# A nanobody against phosphopantetheine adenylyltransferase, mutant by mutant

The starting design is a 123-residue nanobody that lays its CDR3 loop across phosphopantetheine adenylyltransferase, a bacterial enzyme of coenzyme A synthesis. Every structure and outcome here is computed, and none is measured.

Target: MKKRIAVYPGSFDPVTYGHLDIIRRGLEVFDELVIAVARNSEKKGLFSIPERIELLERLVDNKRVRIETFDGLLVDFVLSHGSRVILRGLRAVSDFEYEFMLAQTNRAMHDEVETMFMMTSVPYVYLSSTVVKEIATLGGPVETFVPPAVQDALKKKLSQN

Starting binder: EVQLLESGGGEVQPGGSLRLSCAASGFTITGYAASWYRQAPGKQREWVSVIGRRGKTYYAESVKGRFTISRDNAKNTLYLQMSSLRAEDTAVYYCVRVSGRLGIILSKDNFYWGQGTLVTVKP

Modelled complex:
Amino acid sequence: MKKRIAVYPGSFDPVTYGHLDIIRRGLEVFDELVIAVARNSEKKGLFSIPERIELLERLVDNKRVRIETFDGLLVDFVLSHGSRVILRGLRAVSDFEYEFMLAQTNRAMHDEVETMFMMTSVPYVYLSSTVVKEIATLGGPVETFVPPAVQDALKKKLSQN
Amino acid sequence: EVQLLESGGGEVQPGGSLRLSCAASGFTITGYAASWYRQAPGKQREWVSVIGRRGKTYYAESVKGRFTISRDNAKNTLYLQMSSLRAEDTAVYYCVRVSGRLGIILSKDNFYWGQGTLVTVKP
Repeated sequence: MKKRIAVYPGSFDPVTYGHLDIIRRGLEVFDELVIAVARNSEKKGLFSIPERIELLERLVDNKRVRIETFDGLLVDFVLSHGSRVILRGLRAVSDFEYEFMLAQTNRAMHDEVETMFMMTSVPYVYLSSTVVKEIATLGGPVETFVPPAVQDALKKKLSQN
Repeated sequence: EVQLLESGGGEVQPGGSLRLSCAASGFTITGYAASWYRQAPGKQREWVSVIGRRGKTYYAESVKGRFTISRDNAKNTLYLQMSSLRAEDTAVYYCVRVSGRLGIILSKDNFYWGQGTLVTVKP
């Protein structure tokens, strides 16, 4: 029986309960997930790529999940991992026009690769890593948005010496 | 500042050829995936071609065999050689640098667009 593998790409800077919700629900649909930590070469993230991977590994302790970074085009990464599915979460504030354009672009590159959208659960429809970082920078509470490991990581990263 | 400047558009007869150029400044073209998109009047933007950081190329089915994407690293310039042009190729063509290694939108800031150059294929 052929394993159904989906690739879940994102920045995860940092990972939030919104991301963890998509991972959990993705494993109800797919046999395995590959979390693909994407580098944004134009913006330096709050957390380094190794820091993001470490947090994800601590929070997603599941044999059916691999956590990787990738270099190159997403469709090539997906195919190299035995997958034909890109999993994306959609939120109320998602940039749907760009998500749609990119899904069409990826399919045009390789018509065997599909993008599947999973709508975020209601508590997380407005949640983003950007919002979490903004709240934490202002000293606001983030415990409803991120797990304790991420809360601690944010405090350490944003503290003054 | 990241800037992309398209040129080479114009009017052409069916079956003709054009070469579009995209001069990049503020970054090195080989460090990124770079794409051409086009938008016909009243239509959504559609992807035309991409060249990845490592040189791998992909083409939309509608342009395969007719268009060639390339770059000149010394001139920091992306090209689209178009041949066997058809009326359906009439559009504004945009040069796009895609941030990261992507096919992923993390935000609009992950895409840098040029101003566009108009290609008109006369009937």

Numbering is sequential along each chain, not an antibody scheme. In CDR3, Ile104 and Leu106 reach the target's Pro9 to Ser11 stretch, while Ile105 and Phe111 lean on the helix carrying target Tyr98 and Leu102. Framework residues Tyr37, Trp47 and Trp113 line up along that helix, and basic side chains in CDR2 pair with target Asp71 and Asp76.

Each mutant is built on and compared with the reference, meaning the best design so far.

## CDR2 and the start of CDR3

The first mutant combines Y58R in CDR2 with S99D in CDR3. Tyr58 rests against target Leu73 and Met109 and hydrogen-bonds to Asp76 and His110, while Ser99 hydrogen-bonds to target Asn40. The model predicts improved binding, and this mutant becomes the reference. Arg58 keeps the Leu73 contact and forms a salt bridge with Asp76, a plausible charge match, while Asp99 lies against target Glu42. This comparison alone cannot divide the credit.

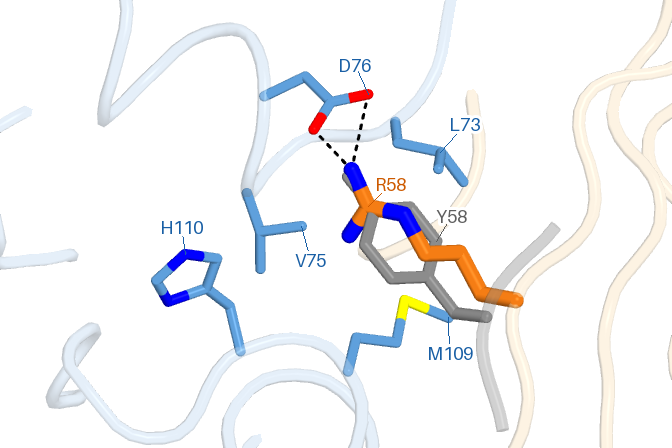
Y58R near target Leu73, Asp76, Met109 and His110, with the old side chain gray, the new one orange and target residues blue. Each close-up shows one of several predicted models, with close polar atoms joined by dashes; the text counts only contacts that most of the models share.

D99S restores serine where Asp99 touches target Glu42. Adding this mutation should make binding weaker. Ser99 finds no lasting partner on the target. Aspartate is thus favored over serine in its own right, though a contact between acidic side chains does not explain why.

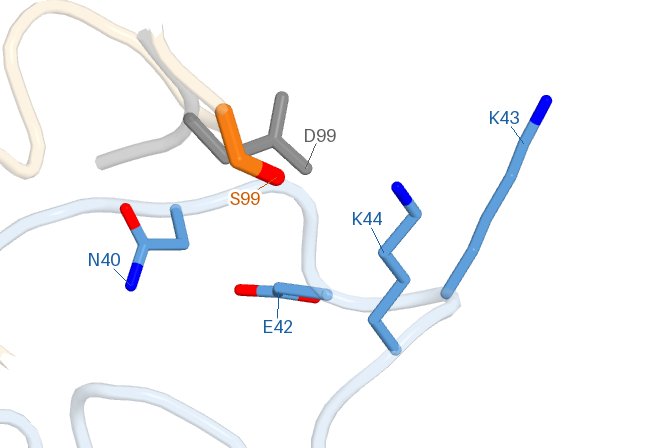
D99S beside target Asn40, Glu42, Lys43 and Lys44.

R54Y and R58I replace Arg54, which grazes target Asp71, and Arg58, which meets target Leu73 and Asp76. Under these mutations, predicted affinity moves downward. Tyr54 hydrogen-bonds to Asp71 and Ile58 sits against target Leu73 and Met109, but the salt bridge from position 58 is gone, as is binder Gly103's backbone bond to target Asn106. Giving up positive charge beside an acidic patch may cost more than the new contacts return.

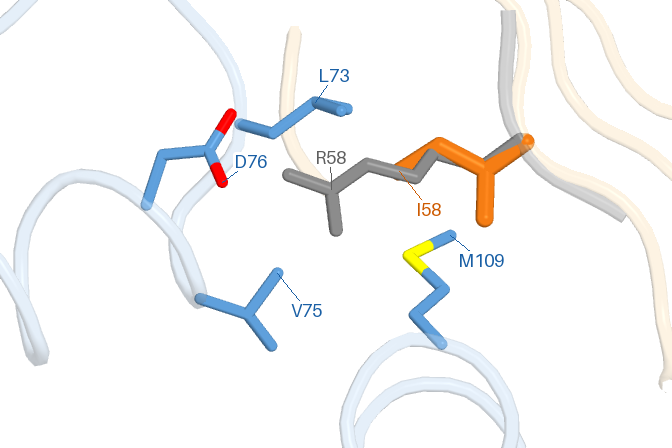
R58I among target Leu73, Val75, Asp76 and Met109.

G100D and G103N add side chains to CDR3. Gly100 skims target Arg39, Asn40 and Ser41, and Gly103 makes the backbone bond to target Asn106. One would expect this mutant to bind more weakly than the reference. Both new residues make only glancing contact, the Asn106 bond disappears, and binder Arg58 and Leu102 leave target Leu73. The loop may need glycine's small size or flexibility at one or both positions.

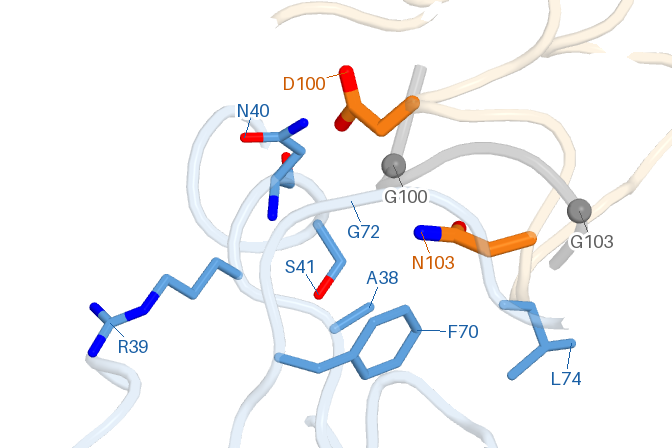
G103N and G100D near target Ala38 to Ser41, Phe70, Gly72 and Leu74.

R54K and D99G alter the arginine that brushes target Asp71 and the aspartate against target Glu42. The computed result for binding is a loss relative to the reference. Lys54 gains a salt bridge to Asp71, but Gly99 has no stable contact, and CDR3 loses contacts with target Pro9, Phe70 and Asn106. Glycine may loosen the loop here, although its effect is not isolated.

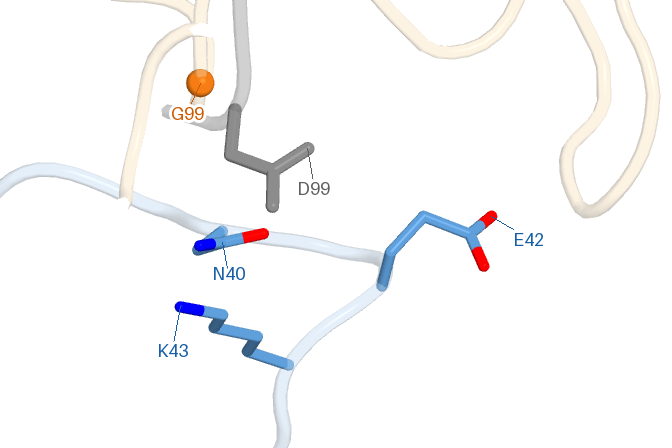
D99G beside target Asn40, Glu42 and Lys43.

## The middle of CDR3

L102H and L106I change binder Leu102, which touches target Leu73 and Met109, and Leu106, which covers target Gly10 and Ser11. In silico, the pair should lower affinity sharply. His102 lies against target Asp71 instead, Ile106 meets target Gly10 and Ala38, and binder Arg101 loses its hold on Phe70 and Asp71. The loop appears to be reseated, and either mutation could be responsible.

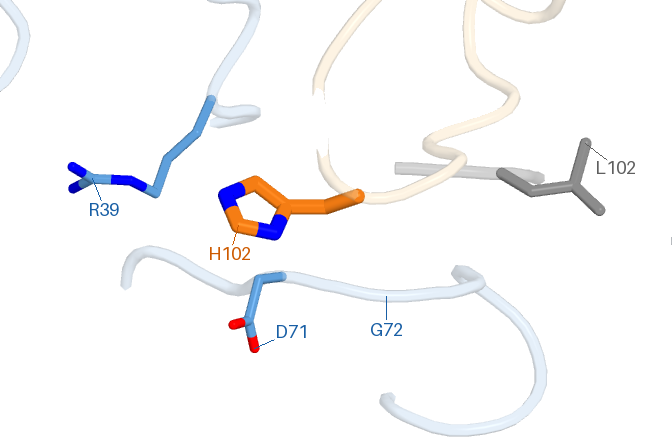
L102H near target Arg39, Asp71 and Gly72, with the old binder laid onto the new pose.

G103D and F111L replace the glycine bonded to target Asn106 and the ring resting on target Tyr98 and Leu102. The model points to impaired binding. Asp103 loses the backbone bond, and Leu111 reaches only Tyr98. Both replacements of Gly103 come with loss of that bond, suggesting that a side chain fits poorly there, though reduced packing at 111 may contribute too.

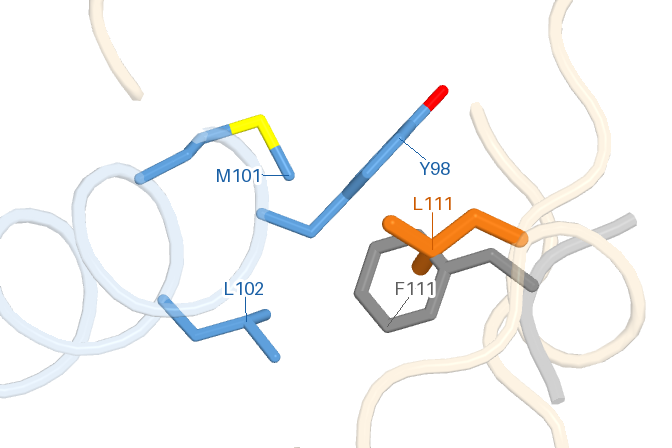
F111L against target Tyr98, Met101 and Leu102.

I105P changes only Ile105, whose backbone hydrogen-bonds to target Arg88 while its side chain nestles against target Tyr98 and Leu102. Putting proline here should weaken binding. Pro105 retains just the Leu102 contact. Its ring restricts the backbone and has less reach than isoleucine, which could account for the lost bond and packing.

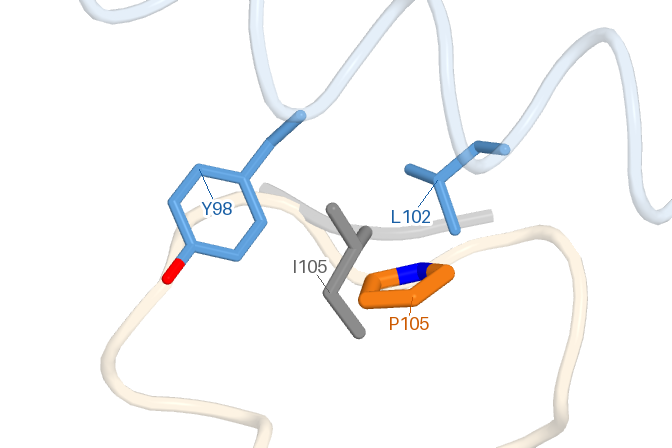
I105P beside target Tyr98 and Leu102.

I105N swaps the same isoleucine, with its Arg88 bond and helix contacts, for a polar residue of similar size. Modelled affinity falls under this mutation. Asn105 merely brushes target Asn40 and Leu102, and binder Leu106 shifts from target Gly10 and Ser11 to Glu99. Together with the proline result, this suggests that the position needs both hydrophobic bulk and a suitable backbone shape.

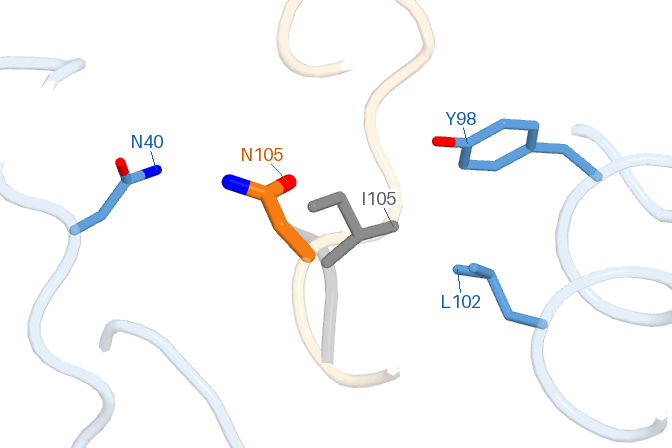
I105N near target Asn40, Tyr98 and Leu102.

R54S and L106T put small polar residues in place of Arg54, at the edge of target Asp71, and Leu106, over target Gly10 and Ser11. The mutant is expected to bind less tightly than the reference. Ser54 has no steady partner, Thr106 only skims target Gly10, Arg88 and Glu99, and binder Gly103 loses its backbone bond. Since Arg54 made little contact, the missing leucine is the likelier cause.

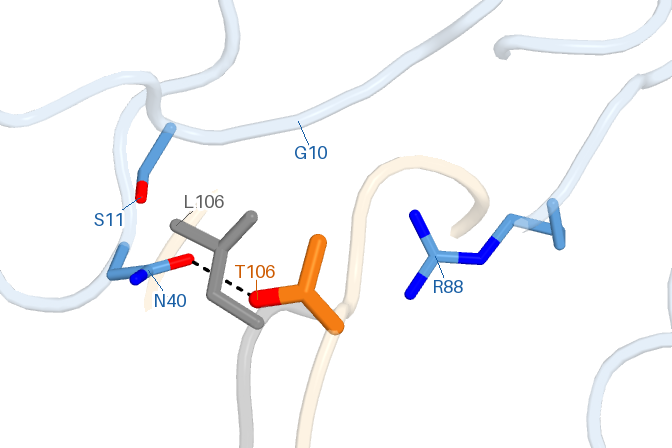
L106T among target Gly10, Ser11, Asn40 and Arg88.

## The flanks of the interface

K56D reverses the charge of a lysine paired with target Asp76, while F111W enlarges the ring on target Tyr98 and Leu102. Predicted binding comes out about level with the reference, which stays in place. Asp56 makes no lasting contact, whereas Trp111 also reaches target Met101. Extra packing may offset the lost salt bridge, or neither change may matter much.

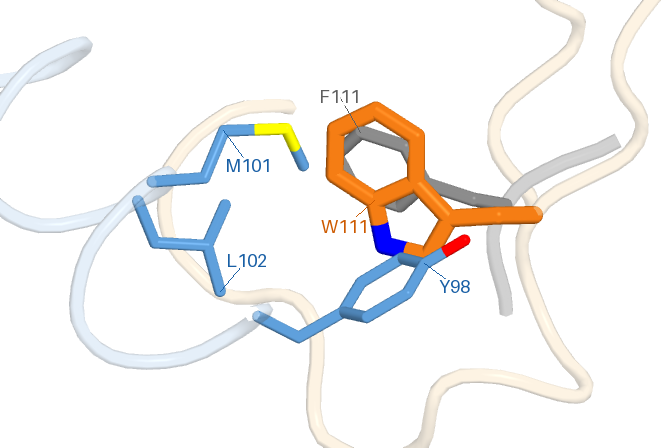
F111W against target Tyr98, Met101 and Leu102.

D99N and R101G alter Asp99, next to target Glu42, and Arg101, which lies along target Phe70 to Gly72 and forms a salt bridge with Asp71. In silico, these should leave affinity about the same, and neither is kept. Both new residues touch the target only lightly. The contacts do not explain this tolerance, but it hints that Arg101's side chain is dispensable.

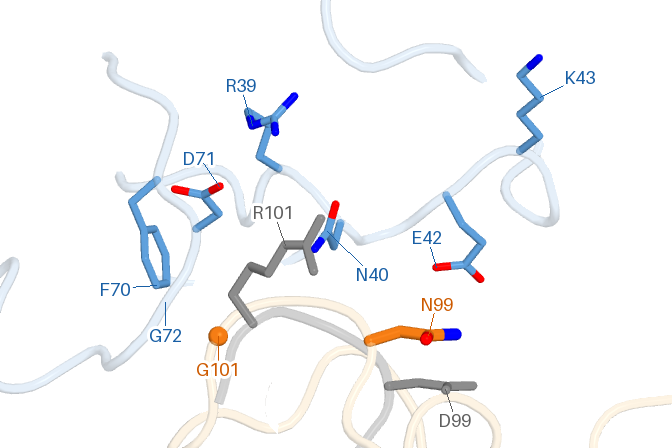
R101G and D99N near target Asn40, Glu42, Phe70, Asp71 and Gly72.

Y32A removes a CDR1 ring that touches and hydrogen-bonds to target Glu42, and F111L again shrinks the residue on target Tyr98 and Leu102. The model indicates severely impaired binding. Ala32 loses contact, Leu111 keeps only Tyr98, and binder Arg101, Ile104 and Ile105 each give up some packing. The aromatic residues may brace CDR3, though their separate contributions are unknown.

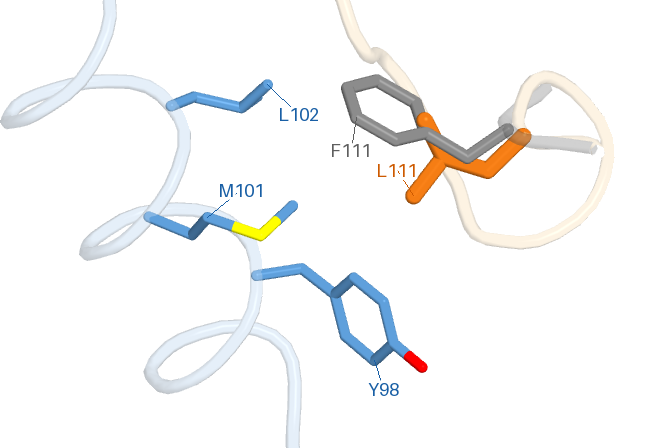
F111L in this mutant, with target Tyr98, Met101 and Leu102.

## Around the target's Gly72 loop, and over to CDR1

L102R and S107A change binder Leu102, against target Leu73 and Met109, and Ser107, which has no regular target contact. Adding the pair should make binding much weaker. The prediction does not settle on a reliable pose, so new contacts cannot be assigned. A long, positive side chain may fit poorly at 102, but that is conjecture.

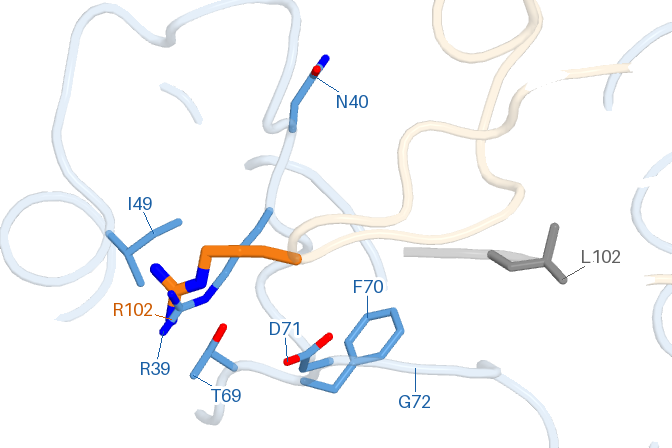
L102R laid onto the earlier design's pose, near target Arg39, Asn40 and Thr69 to Gly72.

R101P and L102E replace Arg101, with its salt bridge to target Asp71, and the same leucine on target Leu73 and Met109. Under this pair, computed affinity moves upward, making it the new reference. Pro101 fits against target Ala38, Phe70 and Asp71. Glu102 keeps the Leu73 contact, and its backbone hydrogen-bonds to the backbones of target Gly72 and Leu74, while binder Asp99 leaves target Glu42. Proline may hold the loop in a shape suited to that pairing, but neither mutation is tested alone.

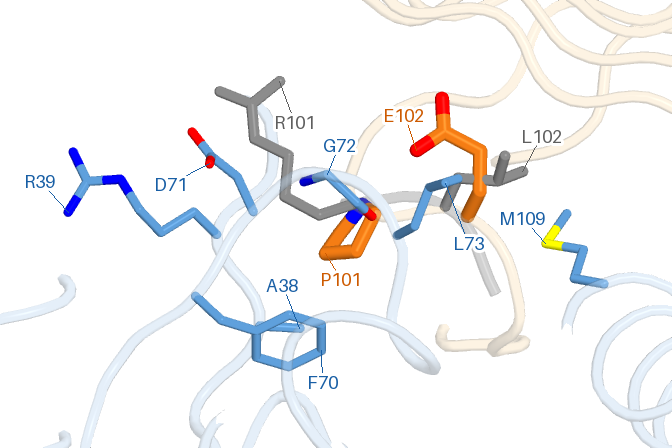
R101P and L102E with target Ala38, Phe70 to Leu73, and Met109.

A33S adds a hydroxyl to Ala33, a CDR1 residue with no persistent target contact. One would expect this mutant to bind more tightly than the reference, and it is carried forward. Ser33 has no persistent contact either, so the interface offers no direct explanation. An effect within the binder is possible.

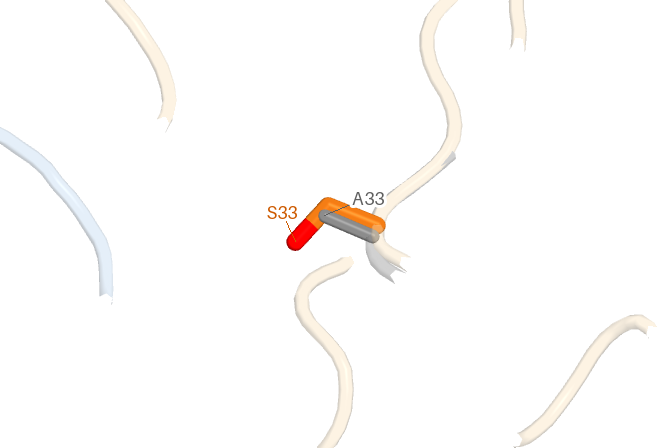
A33S, with no target residue close enough to draw.

## The whole interface

The best design carries A33S, Y58R, S99D, R101P and L102E. It is predicted to bind far better than the start, with a confidently modelled interface.

Final binder: EVQLLESGGGEVQPGGSLRLSCAASGFTITGYSASWYRQAPGKQREWVSVIGRRGKTRYAESVKGRFTISRDNAKNTLYLQMSSLRAEDTAVYYCVRVDGPEGIILSKDNFYWGQGTLVTVKP

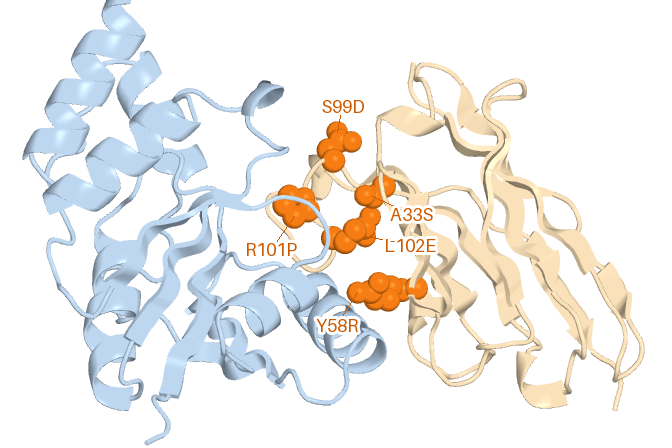
The final complex, with the target pale blue, the binder pale orange and side chains that differ from the start as orange spheres.

The predictions favor a CDR3 that combines backbone hydrogen bonds with hydrophobic packing. Binder Pro101 and Glu102 work as a pair along target Phe70 to Leu74, Gly103 bonds to target Asn106, and Ile105 bonds to target Arg88 while covering the helix. Ile104 and Leu106 supply nonpolar bulk near target Pro9 to Ser11. Along the helix, the favored binder presents aromatic rings at 37, 47, 111 and 113, with tryptophan a possible alternative to Phe111.

Around this core, the models favor positive side chains facing the target's aspartates: Arg53 and Arg54 at Asp71, Lys56 and Arg58 at Asp76, and Lys108 at Asp95. They also prefer binder Asp99 to serine and Ser33 to alanine, for reasons the contacts leave open.

The clearest changes to avoid are proline or asparagine at binder position 105. Paired mutations also argue against replacing Gly100 or Gly103, putting histidine or arginine at 102, swapping Leu106 for isoleucine or threonine, stripping arginines from CDR2, and shrinking Tyr32 and Phe111 together.